# Designing a minibinder against a YybH family protein

The target is a YybH family protein from Pseudomonadota.

Target sequence: MSDPTRNAILDTLRRRERAIHAGDAPGAVADMDADMVDYAIAPPLAVSGDAARDPHALQAWLDTWDGPVRAELDDAPSVRSDGDLAVVHGLLRIRGIKRGEGPVDVWTRSTTVLARRDGRWRIVHEHGSFPMRMDGSSLAATDLVP

Starting binder: GLITEEDVEAAYREMHELYLEIRALREAHGLPPAVTILPFFFTPADAKFIFYRAYAAAGGDEERASRLLRRYLARAFRQLRRLVRRLRRQ

Folding the sequences together gives this model.
């Protein structure tokens, strides 16, 4: 995979990161494909199509933060592509001040699938998760760090 | 009946109380901090986010969205109550 291809793939993800930081829910979903499938940390189990691209839920989530939230992939994620298909995976850091809770600084893991459509890389699938604690609670382990 | 945004908010206030109790019990037992999934902090503010996701997933169909929300809330309460009971027995 060439450096320009890698950069183009990552540019799609960085645009979304910047939109989230700016509180711009329409911008954050702008690069999602019409056939987007989302396996988010939040329920329901899966969301697809127009529902996955709907900025209203994302705006409501952005509004739970006091000030900006940053949700940013690590600087050196794994990027692989073959033709018009790409996969990016890495650790994702989420930071901000959560209304009613205070500072949040956590790591989660992210896998994103992209497809090149009309010369642009669009997001066709995203999977995000925290590990579960294995102490019988099954709570998300939001205290783990790289 | 239909689940309203206000119903979800009321449920989230109650779940938040359970979450705070779990956190206190874990701390008292020297366990790692109780944590929640980030998009889902169990505060009243998170209720709107969950409400909109259910409606979006249902394509705006109010009865379908209400069924998703009812199922989700019932299971979330059961899980939280189970954790409280377990921690109290320690």
């Amino acid at each position: 995979m060439s450096d320009p291809t890698r950069n183009a793939i990552l540019d799609t993800l960085r645009r979304r990161e910047r939109a989230i930081h700016a509180g711009d829910a329409p911008g954050a979903v702008a690069d999602m494909d019409a056939d987007m499938v989302d396996y988010a940390i939040a329920p329901p189990l899966a969301v697809s199509g127009d529902a996955a691209r709907d900025p209203h839920a994302l705006q409501a989530w952005l509004d739970t933060w006091d000030g900006p939230v940053r949700a940013e992939l690590d600087d050196a994620p794994s990027v692989r592509s073959d033709g018009d298909l790409a996969v990016v995976h890495g650790l994702l850091r989420i930071r901000g001040i959560k209304r009613g809770e205070g500072p949040v600084d956590v790591w989660t893991r992210s896998t994103t699938v992209l497809a090149r459509r009309d010369g642009r890389w669009r997001i066709v699938h995203e999977h995000g998760s925290f590990p579960m604690r294995m102490d019988g609670s099954s709570l998300a382990a939001t205290d783990l760090v790289p | 009946g239909l689940i309203t945004e206000e119903d979800v908010e009321a449920a989230y206030r109650e779940m938040h109380e359970l979450y705070l109790e779990i956190r206190a019990l874990r701390e008292a037992h020297g366990l790692p901090p109780a944590v929640t999934i980030l998009p889902f902090f169990f505060t009243p503010a998170d209720a709107k986010f969950i409400f909109y996701r259910a409606y979006a997933a249902a394509g705006g169909d109010e009865e379908r969205a209400s069924r998703l929300l009812r199922r989700y809330l019932a299971r979330a309460f059961r899980q939280l109550r189970r954790l409280v009971r377990r921690l109290r027995r320690q």

All structures and outcomes described here were computed by a model, and none was measured in an experiment.

## Contacts with target K98 and G136

The first design, F41R/D46F, gave a large predicted loss against the starting binder, the initial baseline. Binder D46 in helix 3 had formed a salt bridge with target K98, while F41 in helix 2 had no consistent partner. The mutant could not be placed reliably on the target. Trading an acid for phenylalanine and adding an arginine may both have been poor matches for that lysine.

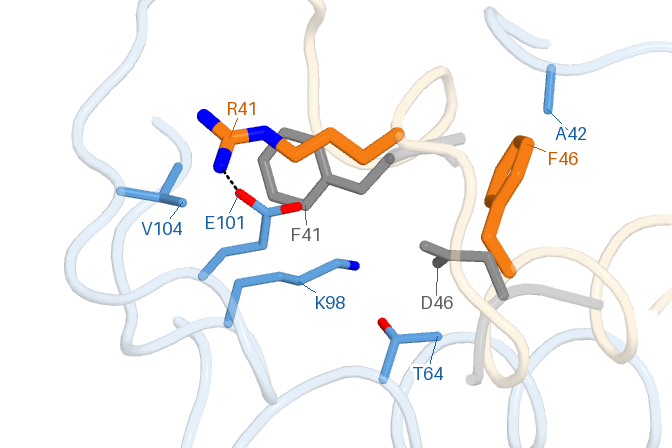
F41R/D46F near target T64, K98 and E101, with old side chains gray, new ones orange and target residues blue. Only one of the repeated predictions is pictured each time, with dashes for its possible hydrogen bonds; the discussion ignores those that don't recur across predictions.

Y72K/R86L, both in helix 4, also underperformed the baseline in silico by a wide margin. Binder Y72 had rested against target P43, and R86 had hydrogen-bonded to the backbone of target G136. Again the binding mode was too uncertain to read. Lysine lacks a ring to lay against proline and leucine's side chain cannot donate a hydrogen bond, so either mutation could have been responsible.

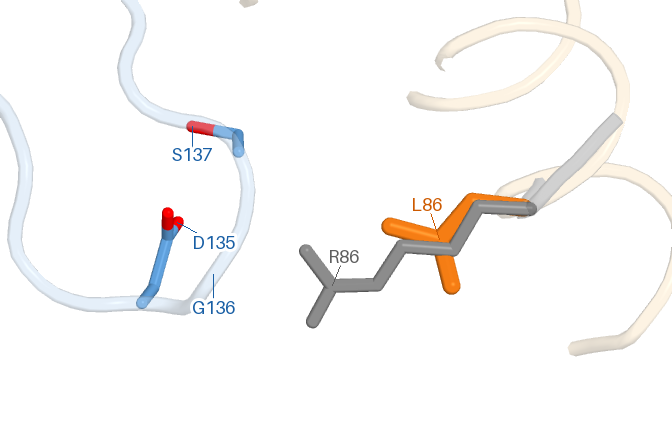
R86L beside target D135, G136 and S137.

## Helix 3 and the loop before helix 2

D46E/A54Y was predicted to strengthen binding. The longer E46 kept the salt bridge to target K98 and also reached target T64. At binder position 54, where alanine had no regular contact, tyrosine lay against target P43 and P44. Aromatic faces pair well with proline rings, so both mutations plausibly helped, although binder K48 and F49 each gave up a contact. This design became the baseline.

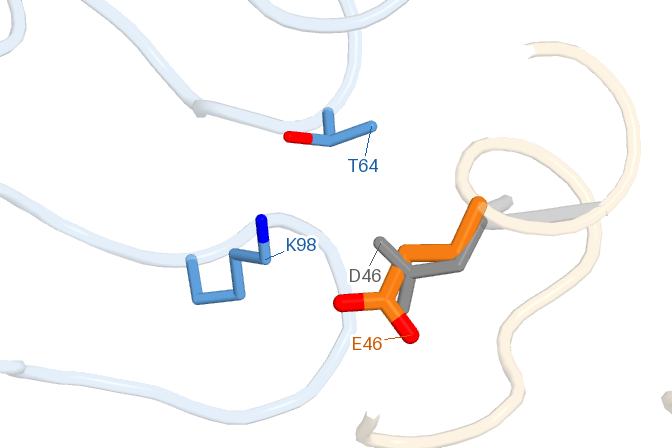
D46E with target T64 and K98.

With Y54A/A56R, predicted affinity decreased sharply. Returning binder position 54 to alanine removed its contact with target P43 and P44. R56 formed a salt bridge with target D54, replacing the small alanine's contact with target A51. The new charge pair evidently did not make up for the missing ring, or the bulky arginine carried a cost of its own.

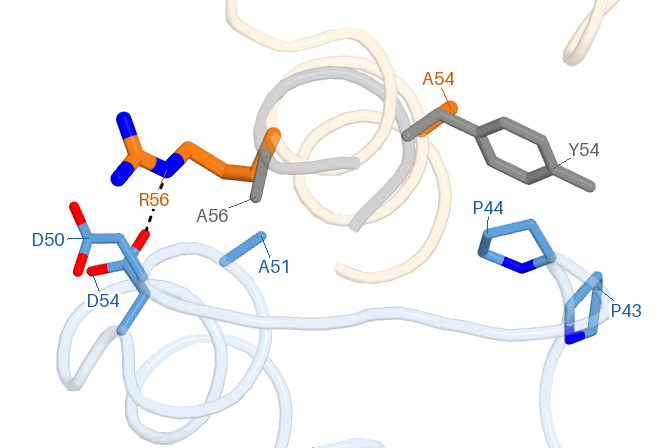
Y54A/A56R with target P43, P44, A51 and D54.

V35P/Y52L outperformed the baseline in silico. In the loop before helix 2, binder V35 had only grazed target L139, whereas proline settled against both L139 and T142 and may have stiffened the loop. L52 touched target A57, as the tyrosine had. Binder K48 and F49 regained target A60 and A57, respectively, while F41 left target K98, E101 and V104. Both mutations were carried forward, making V35P/D46E/Y52L/A54Y the baseline.

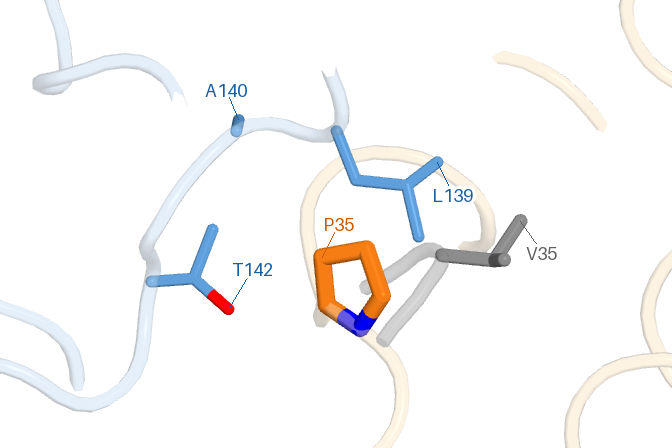
V35P beside target L139, A140 and T142.

A34V/A45S left predicted affinity essentially unchanged and was not kept. Neither alanine nor valine at binder loop position 34 engaged the target, and S45 sat against target T64 just as alanine had. Binder R86 lost its packing against target G136, but these modest substitutions appeared to be tolerated.

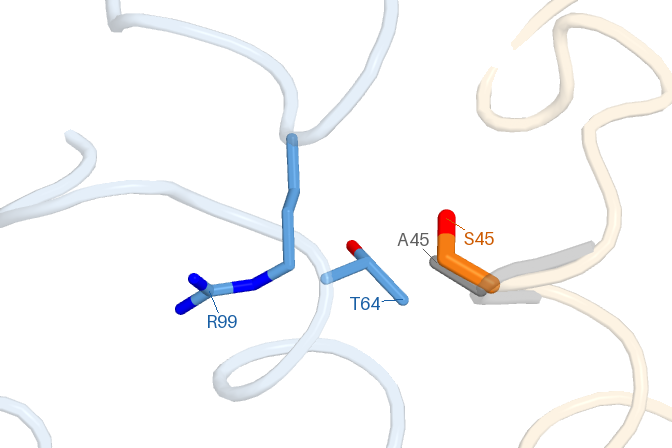
A45S near target T64 and R99.

## The core around target P43, P44 and W61

F49W/Y72V was computed to be strongly unfavorable. Binder F49 had fitted among target A42, A57, A60 and W61; tryptophan kept all but A57. V72 no longer reached target P43, and binder L52 and A56 lost their contacts too. The larger ring may have nudged helix 3 out of place, although shortening residue 72 could also explain the loss.

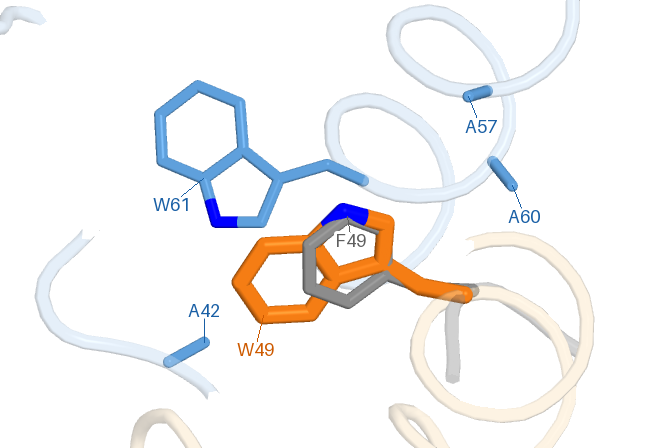
F49W among target A42, A57, A60 and W61.

P32K/R53M produced a predicted loss. Binder R53 had formed a salt bridge with target D38 and hydrogen bonds to the backbone of target A42 and P43. Methionine preserved only the nonpolar contacts with target P44 and V47, and neighboring binder F49 and I50 slipped off target A42 and P43. Since P32 had merely brushed target R133 and K32 had no partner, losing the arginine's polar network was the likelier cause.

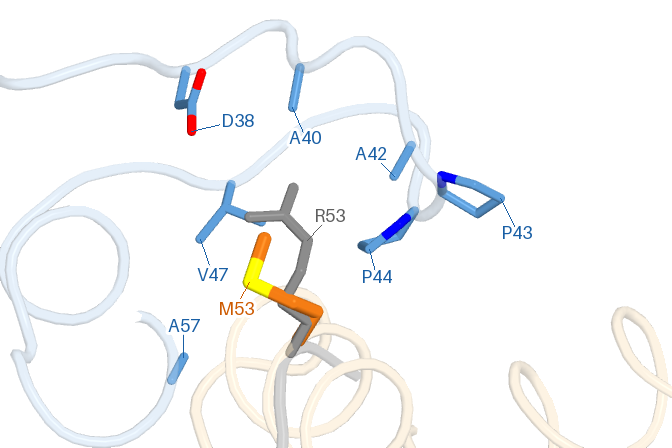
R53M with target D38, A42, P43, P44 and V47.

A45E/E46Q was predicted to weaken binding. Binder E45 stayed against target T64 and reached target R99, though without a salt bridge. The neutral Q46 lost the salt bridge to target K98 and remained only loosely in touch with it and T64. Moving the negative charge one residue along apparently did not replace the original pairing.

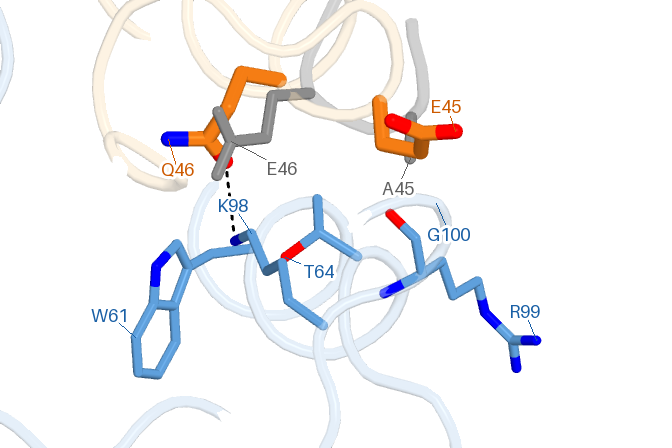
A45E/E46Q near target T64, K98 and R99.

The F40M/Y72R design underperformed the baseline in silico. Binder F40 in helix 2 had leaned on target I94, whereas methionine made only a glancing contact with target I41. R72 kept little of the tyrosine's contact with target P43. Both mutations replaced a rigid ring with a flexible chain, which may have covered these nonpolar spots less well.

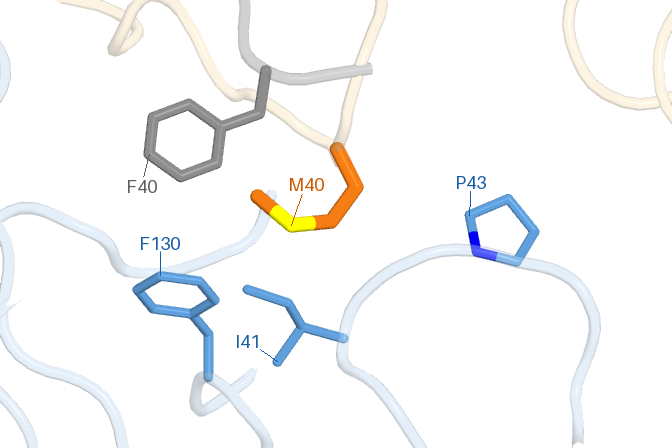
F40M near target I41, P43 and F130, with the old binder overlaid on the new pose.

T43R/F49V was computed to be about neutral, so the baseline stayed. In the loop before helix 3, binder R43 added a salt bridge to target E101, which threonine had simply touched. The smaller V49 retained target A60 and W61 but lost A42 and A57, and the bridge from binder R53 to target D38 also disappeared. The new charge pair may have offset these losses, but neither mutation was tried alone.

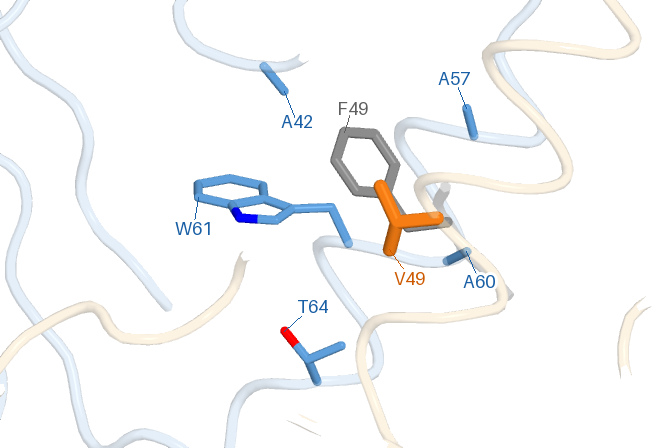
F49V with target A42, A57, A60 and W61.

## The edges near target L139 and E101

Predicted affinity decreased with L52G/L83E. Glycine removed binder position 52's contact with target A57 and probably made helix 3 less stable. In helix 4, binder L83 had covered target S137 and L139, but glutamate kept only S137. Binder P35 also lost target L139, although I37 picked it up. A charged side chain seemed a poor neighbor for that leucine, though the glycine may have accounted for the loss.

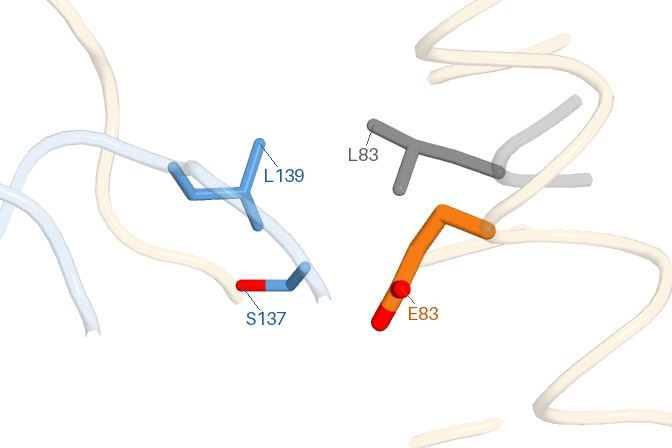
L83E beside target S137 and L139.

R26Q/L38F was computed to be unfavorable. Binder R26 in helix 1 had lain against target L139, despite being close to the like-charged target R133. Glutamine removed that charge but also lost the contact. Binder F38 only skimmed target I41, where leucine had no lasting contact, and binder F41 returned to target K98, E101 and V104. The arginine's reach may have been worth more than its repulsion cost.

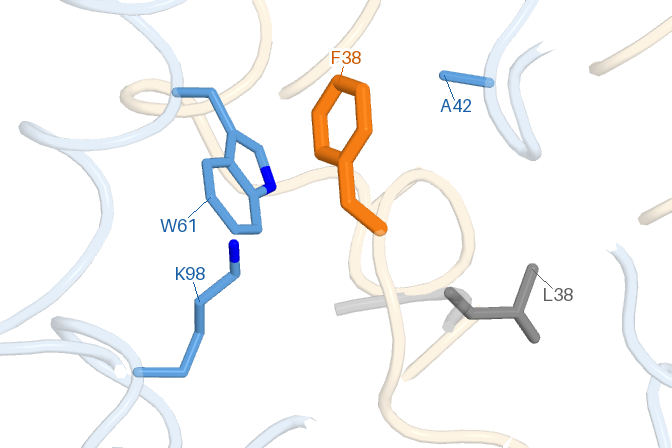
L38F near target A42, W61 and K98, with the old binder overlaid on the new pose.

R26Y/Y54A likewise gave a predicted loss. Binder Y26 made only faint contact with target S137 and L139, and A54 again left target P43 and P44. Both designs that removed Y54 fared worse, supporting a role for its ring, although the weaker contact at position 26 could have contributed here.

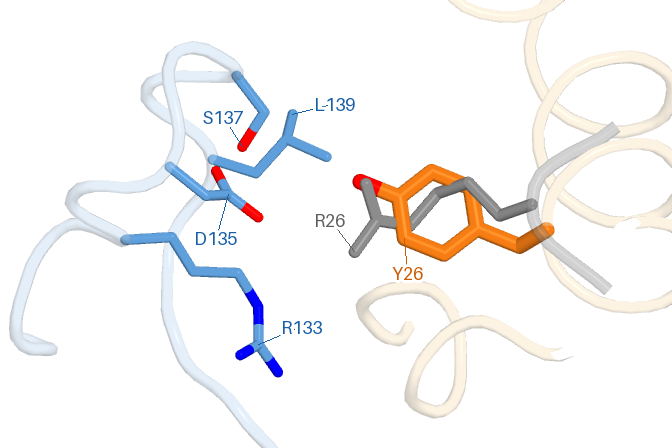
R26Y with target R133, D135, S137 and L139.

For F41Y/A45Q, predicted affinity hardly moved, and the baseline was retained. Binder F41 had by now been contacting target I41 and A42, whereas tyrosine lay against target E101. Q45 exchanged target T64 for R99, hydrogen-bonding to its backbone. Smaller shifts elsewhere went both ways, so the design seemed to trade one set of contacts for a comparable one.

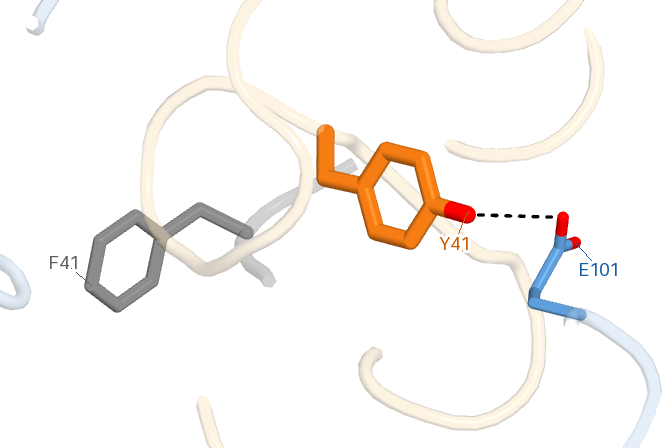
F41Y beside target E101, with the old binder overlaid on the new pose.

## The site beside target D38

F41Y/R53E was predicted to weaken binding. This time binder Y41 had no consistent partner. E53 touched target P44 and A57 but lacked the arginine's salt bridge and backbone hydrogen bonds, and binder F49, I50 and A56 each lost a contact. F41Y had been tolerated in the previous design, so the likelier culprit was an acid placed near target D38 and backbone carbonyls that need donors.

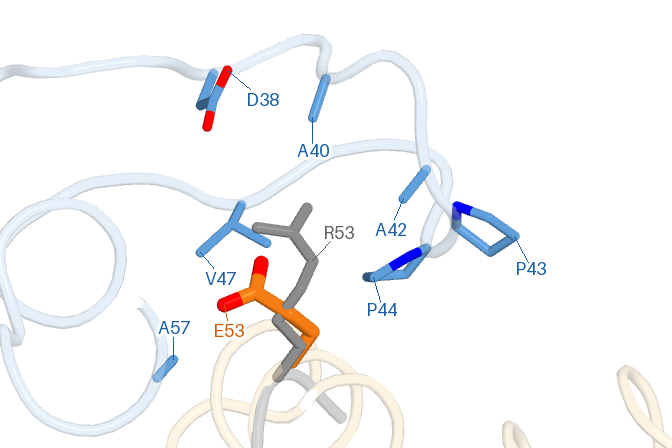
R53E with target D38, A42, P43, P44 and A57.

E46I/R53Q also underperformed in silico. Binder I46 could not form a salt bridge with target K98 and was only marginally in contact with it, W61 and T64. Q53 retained target P44 but none of the arginine's polar interactions. Glutamine can donate hydrogen bonds, but it is shorter and uncharged, which probably made it a poor substitute. With both salt bridges removed together, their separate costs remained unknown.

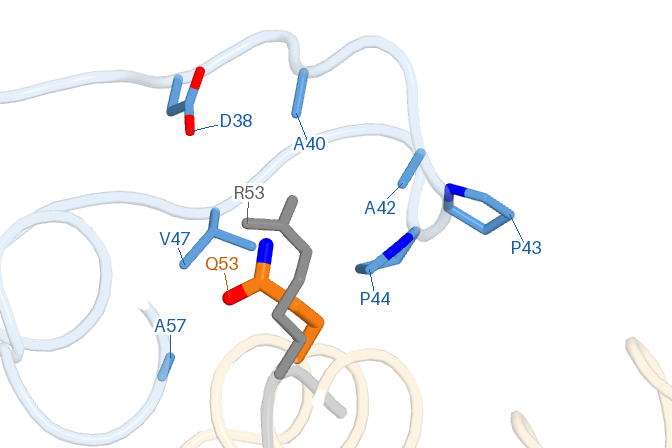
R53Q with target D38, A42, P43, P44 and V47.

## The whole interface

The best design overall was V35P/D46E/Y52L/A54Y, a large predicted gain over the starting binder, with a confidently modelled interface.

Final binder: GLITEEDVEAAYREMHELYLEIRALREAHGLPPAPTILPFFFTPAEAKFIFLRYYAAAGGDEERASRLLRRYLARAFRQLRRLVRRLRRQ

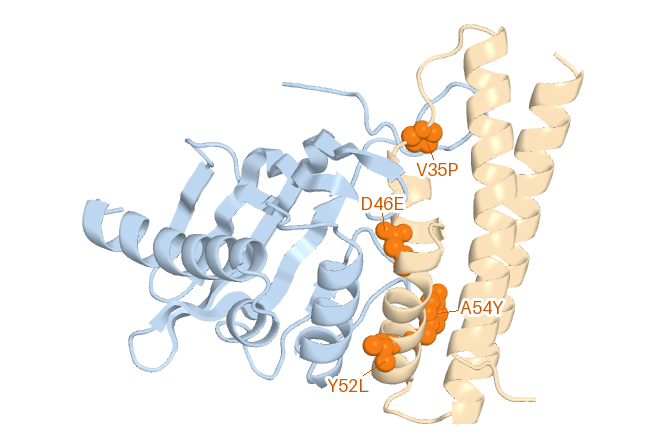
The final complex, with the target pale blue, the binder pale orange and side chains that differ from the start as orange spheres.

Because mutations came in pairs, the preferences at individual positions are inferences. The predictions favored a binder built around the target's A42, P43 and P44 loop. Binder R53 hydrogen-bonded to that backbone while pairing with target D38, and tyrosines at binder positions 54 and 72 covered the prolines. Every design that replaced one of these residues in the baseline showed a predicted loss.

Nearby, the predictions favored an acid at binder position 46 for target K98, with glutamate also reaching T64. Phenylalanine at 49 suited the patch around target A60 and W61, leucine at 52 suited target A57, and a small residue at 56 fitted against target A51. Toward the edges, the favored arrangement had binder F40 on target I94, P35, L83 and the long chain of R26 around target L139, and R86 donating to the backbone at target G136. Binder positions 34 and 45 appeared more permissive.

The predictions argued against neutralizing or reversing the charges at binder positions 46 and 53, removing the rings that cover the target's prolines, or giving up nonpolar contact with target L139. Tryptophan at 49 and glycine at 52 appeared only in designs with predicted losses. New salt bridges to target D54 or E101 brought no predicted gain when existing packing was lost along the way.